Substitutions in a minibinder against a DUF488 domain-containing protein

The target is a DUF488 domain-containing protein.

Target sequence: MEIYTIGFTKKSAEEFFEILKQNGIKCLIDVRLHNQSQLAGFAKRNDLKYFLRELCGTEYQHEPRLAPTEEILEDYRHKKIGWEEYRQRFLKLLADRKVAEFLPRQLFETPTVLLCSESQAEYCHRRLVAEYLQRVWGDVVIRDL

Starting binder sequence: MTRKEEKEFRIRQIQEIDEAFVRYFKYIKENGLLSIDELIKLVNKFQNVMDELIEELEEEFDQ

Computed backbone of the complex, before any changes:
């Protein structure tokens, strides 16, 4: 089973939508805590859902339960904690929330991507979600797009 | 107008441009006037303009 990840920062809109089309992505799970924080553009929640459907045939879901808490995000962004502490706190949060139980494995039987803003998956919670599911479910290949 | 008020005004103008583009895009899509590939290129061109406006705003008001 494959779990894809993607970020939109430093990608053109053409690159972003073409990558989704080329990989046959059927569902995009937005793992941003706040999906309406974008000033403008295609990644703003209502616009993103619309463009995904109309340009790619991709379904959109916002799943804030796969995002860090506001506190964890603020602590990391303001450098009050480093990456390893962020990682540990977030992985504990995923376990406490039982994310591997409420996410249906069937969702990933078709190409499904986890979206956040960061350009690179390294040091991003989208990658941590994918790695957590890989550890718990087994037999998972992660594709960072 | 204060610096904060000017920034907020410019943000609202950028958002109005974005909303107008989405309305235009919906019209084009609903009437079948462009192919999917052409629509992706249209969104891309518009996003480049919006990125420039946002960058200019950030350079002027952010530190």

Every structure and every effect described here comes from computation and not from experiment.

We begin with Phe21Trp/Ile40Lys in the binder, a change that sharply decreases its predicted affinity. In the parent, Ile40 on the second helix lies against the target's Glu14, Phe17 and Leu55. Lysine keeps Leu55 and forms a salt bridge with the target's Glu18, but gives up the other contacts, while the binder's Phe25 and Ile36 both lose Leu55. Trp21 makes no lasting contact where phenylalanine grazed the target's Phe51. New salt bridges apparently cannot pay for the disturbed hydrophobic packing, and we keep the starting design.

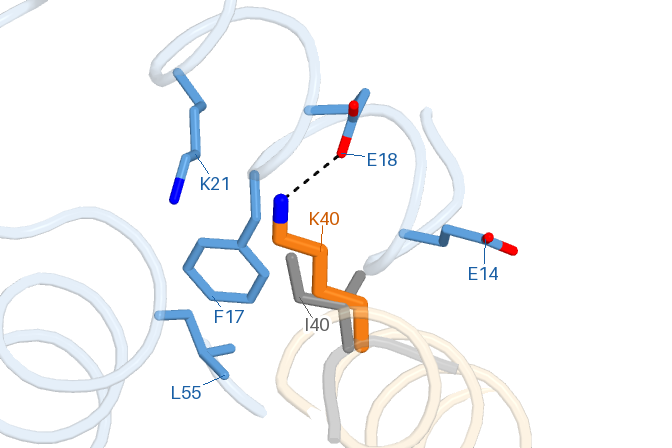
Ile40Lys beside the target's Glu14, Phe17, Glu18, Lys21 and Leu55, with the old side chain in gray, the new one in orange and target residues in blue. The close-ups each come from a single predicted structure, whose polar contacts are dashed; the discussion ignores those that don't recur across predictions.

Next we examine Ile11Leu/Ile14Phe, and predicted binding is diminished by it. Both positions are on the first helix, near a target loop. Ile11 rests on the target's Leu39, which leucine only brushes, and Phe14 loses the light touch that isoleucine had on the target's Ala40. The binder's Asp18 gains a salt bridge to the target's Lys44, but the looser fit against the loop seems to matter more.

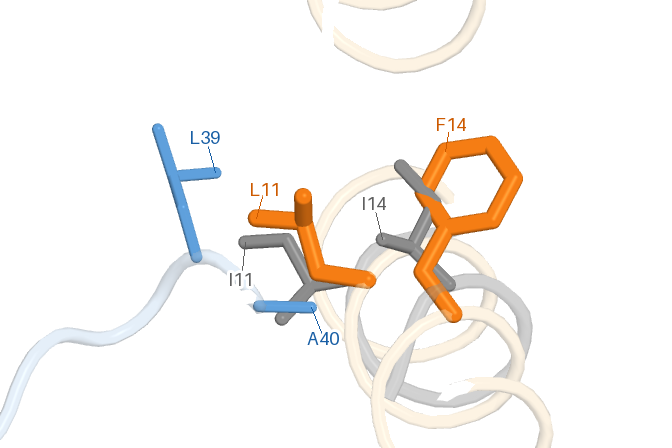
Ile11Leu and Ile14Phe near the target's Leu39 and Ala40.

In silico, the affinity of the Lys41Leu/Gln47Asn variant declines steeply relative to the parent. It cannot be placed reliably on the target, so we have only the old contacts to reason from. The binder's Lys41 hardly reaches the target's Glu14, whereas its Gln47 lies against the target's Gly41 and Phe42 and hydrogen-bonds to the Phe42 backbone. Asparagine offers the same amide on a shorter arm and may fall short.

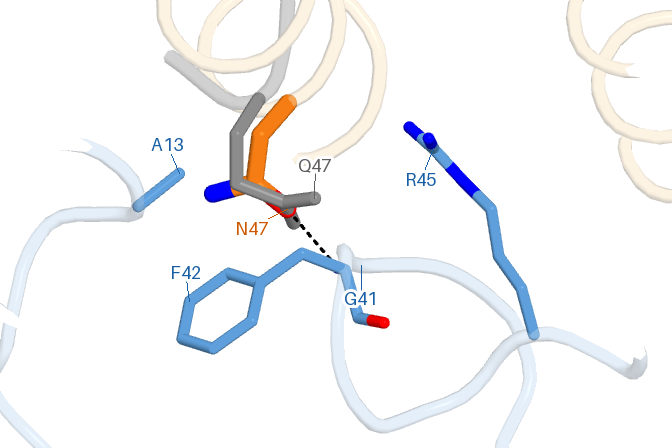
Gln47Asn with the target's Ala13, Gly41, Phe42 and Arg45.

For Ile11Trp/Phe25Val/Gln47Asn, the computed result is a large loss relative to the parent, again without a dependable binding arrangement. Besides shortening Gln47, this variant puts a bulky ring where Ile11 meets the target's Leu39. It also removes the ring of Phe25, which spans the target's Tyr50, Phe51 and Leu55, an area valine is probably too small to cover. Any of these could be responsible.

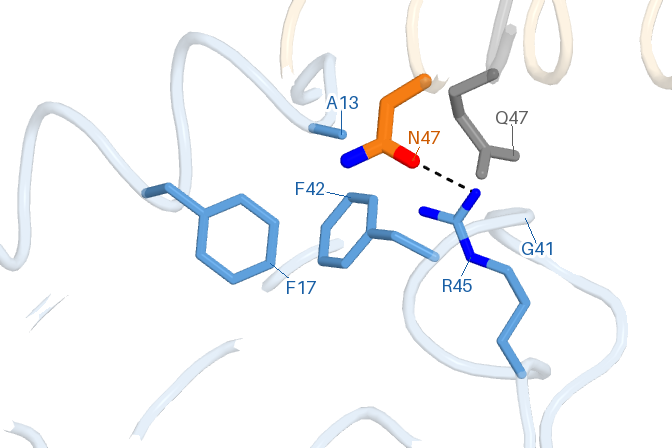
Gln47Asn among the target's Ala13, Phe17, Gly41, Phe42 and Arg45.

If Ile11Lys/Lys29Arg/Ile54Val is made, binding is predicted to be better. Lys11 and Val54 both keep contact with the target's Leu39, the lysine presumably through the hydrocarbon part of its chain. Arg29 preserves the salt bridge to the target's Glu54, though not the lysine's packing there. Elsewhere, the binder's Ile14 settles against the target's Leu39, its own Leu39 reaches the target's Leu55, and its Asp18 pairs with the target's Lys44, while Ile40 loses the target's Phe17. The gain may come from this broader resettling, and no single substitution can claim it. This variant becomes the parent.

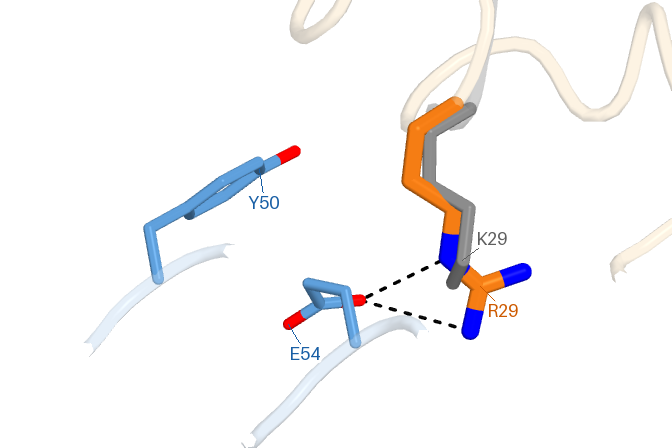
Lys29Arg beside the target's Tyr50 and Glu54.

The Tyr24Met/Asn44Ser/Asp62Ile variant is expected to leave the binder about as able to bind as before. Positions 24 and 62 make no sustained contact with either side chain. Asn44, on the second helix, hydrogen-bonds to the backbone of the target's Ala13 and Glu14. Serine keeps the bond to Glu14 and sits against both residues, and the binder's Ile40 regains the target's Phe17. A smaller polar group seems adequate here, but the parent stays.

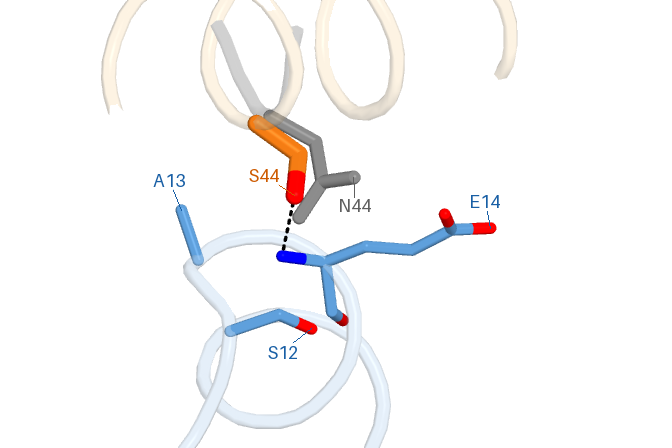
Asn44Ser with the target's Ser12, Ala13 and Glu14.

The Asn44Ser/Glu58Lys change greatly decreases the binder's predicted affinity. Ser44 makes the same contacts we just saw, and position 58 has no stable contact as glutamate or as lysine. The binder's Leu39 does lose the target's Leu55. Since serine was tolerated before, suspicion falls on the charge reversal, but the contacts do not explain so large a drop.

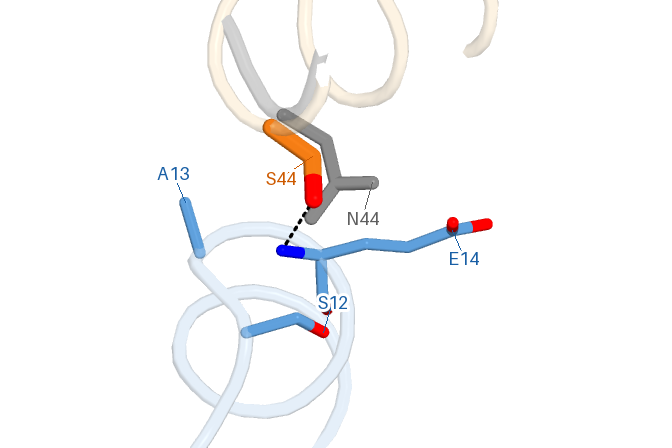
Asn44Ser next to the target's Ser12, Ala13 and Glu14.

Now consider Lys11Arg/Lys26Asn/Lys41Phe. Modelled binding is strongly diminished, and no trustworthy complex emerges. In the parent, Lys11 lies on the target's Leu39, Lys26 lies on its Tyr50, and Lys41 now forms a salt bridge with its Glu14. Asparagine lacks lysine's long chain for covering a ring, and phenylalanine cannot pair with a carboxylate, so there is more than one plausible cause.

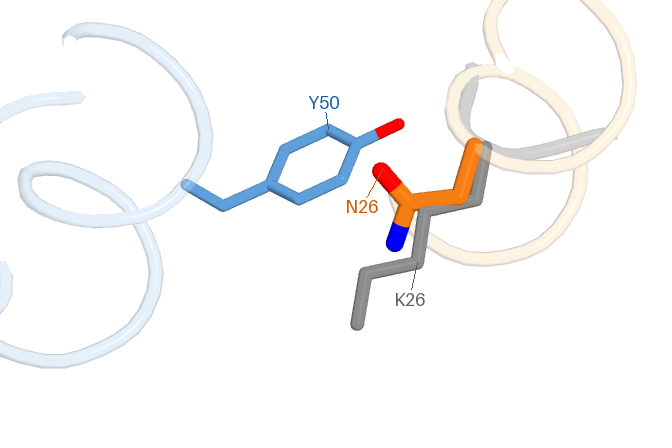
Lys26Asn near the target's Tyr50, with the variant laid onto the earlier design's pose.

With Phe25Tyr/Ile40Asp, computed affinity falls far below the parent's, and the binder's placement is uncertain. Tyrosine brings a hydroxyl to the largely hydrophobic patch of the target's Tyr50, Phe51 and Leu55. Aspartate puts a negative charge where isoleucine touched the target's Leu55 and the acidic Glu14. Burying polar groups is costly, and like charges repel, so both substitutions may hurt.

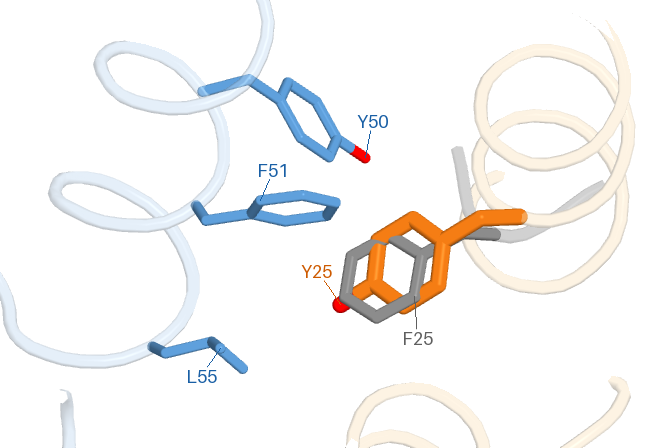
Phe25Tyr facing the target's Tyr50, Phe51 and Leu55.

For Glu30Lys/Asn44Thr, the prediction is rough parity with the parent. Position 30 has no regular partner on the target before or after. Threonine, like serine, keeps the packing and backbone hydrogen bond at the target's Glu14 and gives up the bond to Ala13. The binder's Met50 gains the target's Ala40, while its Gln47 loses the target's Gly41. These exchanges appear to balance, and the parent is unchanged.

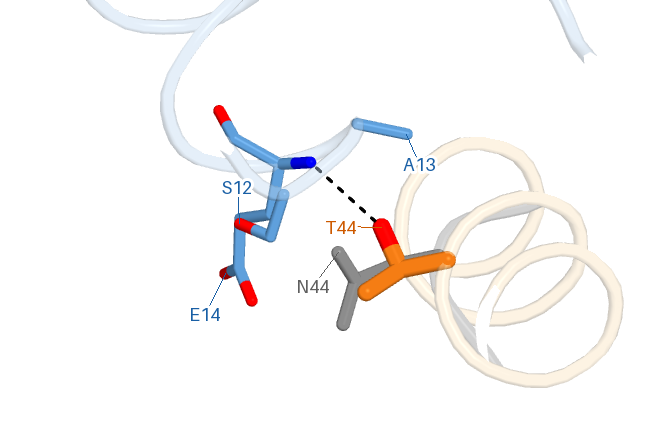
Asn44Thr with the target's Ser12, Ala13 and Glu14.

If we make Gln15Arg/Val43Leu, binding is expected to improve. Arg15 lies against the target's Leu39 as glutamine did. On the second helix, Val43 touched only the target's Phe51, but the longer leucine also reaches Ala13, Phe17 and Phe42. The binder's Val22 picks up the target's Asp47, and its Met50 the target's Ala40. Better filling of an aromatic pocket is the natural explanation, although leucine is not tested alone. We carry both substitutions forward.

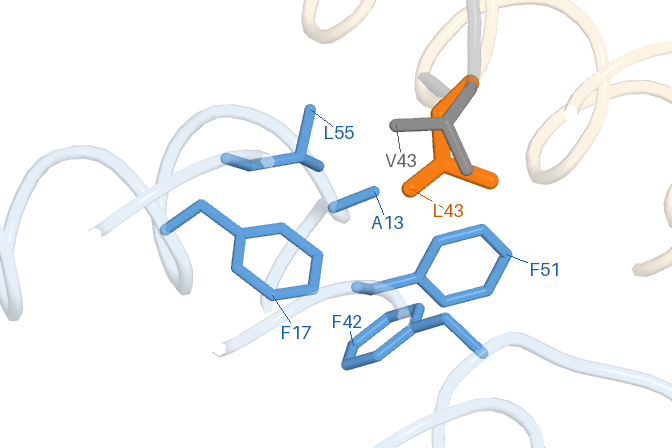
Val43Leu among the target's Ala13, Phe17, Phe42, Phe51 and Leu55.

The Lys11Glu/Val22Asp/Phe25Tyr variant is predicted to leave the binder much less able to bind, with no well-defined position on the target. Val22 lay against the target's Asp47, so aspartate would set like charges side by side. Glu11 reverses the charge beside the target's Leu39, and Tyr25 again brings a hydroxyl to the hydrophobic patch. Both variants with Tyr25 fare badly, though each carries other suspects.

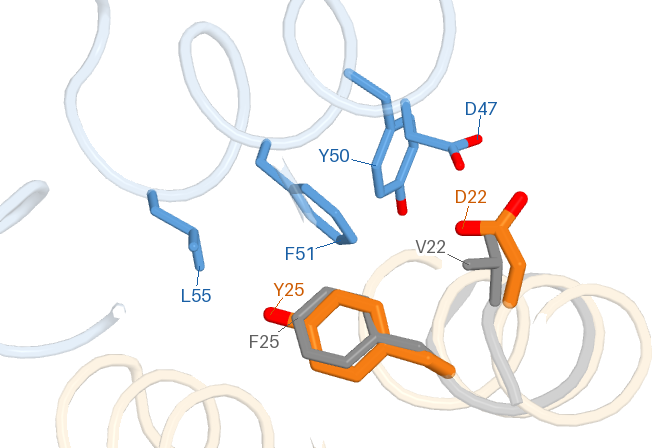
Phe25Tyr and Val22Asp near the target's Asp47, Tyr50, Phe51 and Leu55, with the variant laid onto the earlier design's pose.

Within the binder, Glu30Val/Leu39Tyr/Asn44Phe markedly decreases predicted affinity and leaves the binding mode unresolved. In this parent, Asn44 hydrogen-bonds to the target's Ser12 as well as the backbone of Ala13 and Glu14, and a phenylalanine side chain can do none of that. Tyrosine may also crowd the spot where the binder's Leu39 meets the target's Leu55. Glu30 had no persistent contact to lose.

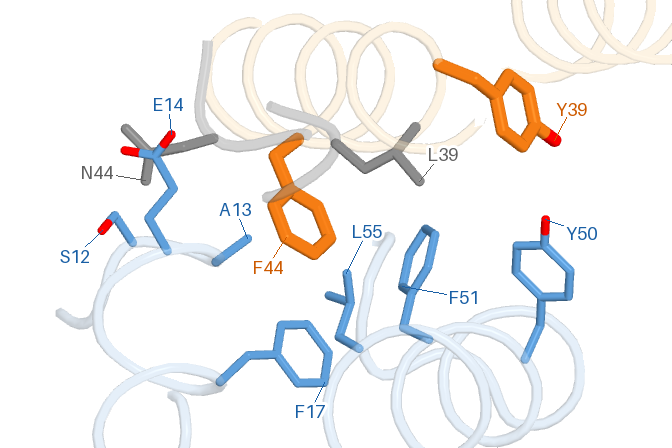
Asn44Phe and Leu39Tyr with the target's Ser12, Ala13, Glu14, Phe17, Tyr50, Phe51 and Leu55.

We turn to Asp37Glu/Leu39Glu, which severely diminishes computed binding and yields no credible complex. The binder's Asp37 is already close to the target's Glu18, and lengthening it does not remove that like charge. Glutamate at position 39 replaces a hydrophobic partner of the target's Leu55 with another acid, which probably suits that surface poorly.

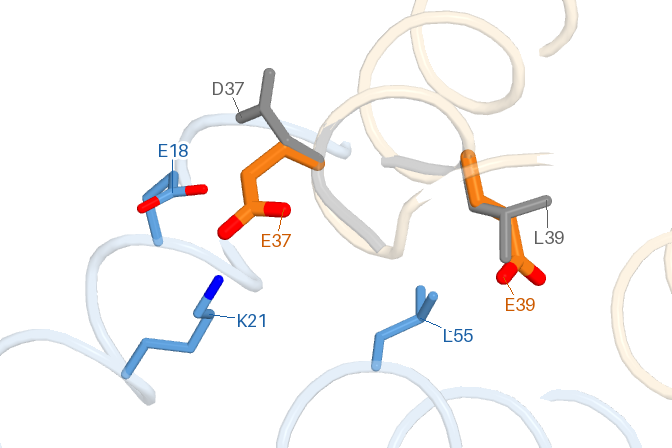
Leu39Glu and Asp37Glu near the target's Glu18, Lys21 and Leu55, with the variant laid onto the earlier design's pose.

In silico, the affinity of Val22Ile/Arg29Gln/Leu39Lys drops far beneath the parent's, and we again have no reliable arrangement to inspect. Glutamine cannot make Arg29's salt bridge with the target's Glu54, and isoleucine adds bulk beside the target's Asp47. Lysine puts a charge next to the target's Leu55. Tyrosine, glutamate and lysine at binder position 39 all accompany large losses, which suggests a preference for an aliphatic side chain without proving it.

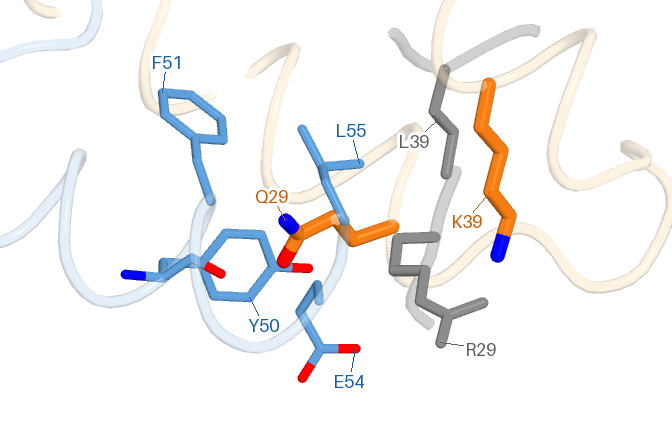
Arg29Gln and Leu39Lys near the target's Tyr50, Phe51, Glu54 and Leu55, with the variant laid onto the earlier design's pose.

For Glu19Arg/Asn44Ser, the predicted result is a gain over the parent. Ser44 gives up the hydrogen bonds to the target's Ser12 and Ala13, keeps the one to the Glu14 backbone, and nestles against Ala13 and Glu14. Position 19 makes no consistent contact either way. Serine has now appeared in a neutral, a much poorer and a better variant, so its companions seem to matter. Arg19 might help through longer-range electrostatics, but the contacts do not account for the gain. Both substitutions are kept.

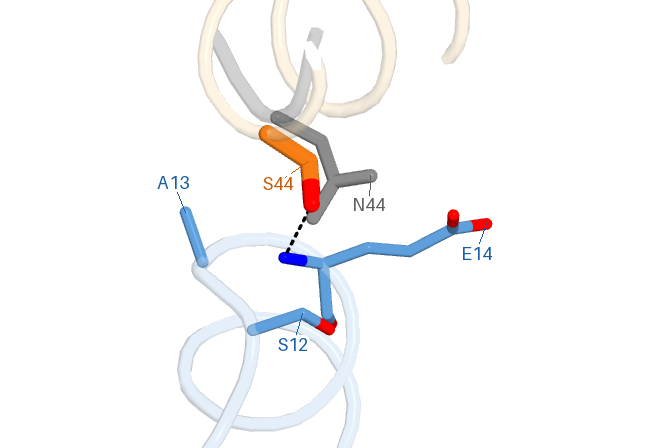
Asn44Ser against the target's Ser12, Ala13 and Glu14.

That gives us the best design overall, Ile11Lys/Gln15Arg/Glu19Arg/Lys29Arg/Val43Leu/Asn44Ser/Ile54Val. It is predicted to bind far better than the starting design, and its interface is modelled with confidence.

Final binder sequence: MTRKEEKEFRKRQIREIDRAFVRYFKYIRENGLLSIDELIKLLSKFQNVMDELVEELEEEFDQ

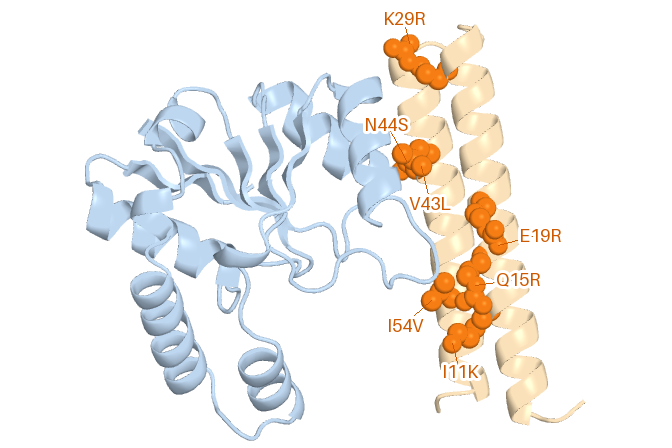
The whole final complex, with the target in pale blue, the binder in pale orange and the side chains that differ from the start as orange spheres.

So what does this target want? Remembering that the substitutions always come in groups, the predictions favor a hydrophobic center: the binder's Phe25 across the target's Tyr50, Phe51 and Leu55, aliphatic residues at binder positions 36, 39 and 40 around Leu55, and leucine at 43 reaching toward the target's Phe17, Phe42 and Phe51. They also favor keeping the target's Leu39 covered, here by the binder's Lys11, Ile14 and Arg15.

Around that center, they favor polar groups that reach the target's backbone: the binder's Gln47 to Phe42, its Asp18 to Gly41, and serine, threonine or asparagine at 44 to Glu14. At the rim, they favor a positive residue at binder position 29 for the target's Glu54 and a long chain at 26 over its Tyr50, while the binder's Asp18 and Asp37 pair with the target's Lys44 and Lys21.

The predictions argue against charges at binder positions 39 and 40, an acid at 22, large rings at 39 or 44, shortening Gln47, and exchanging Phe25 for valine or tyrosine. Above all, they favor preserving the hydrophobic packing over trading it for another salt bridge.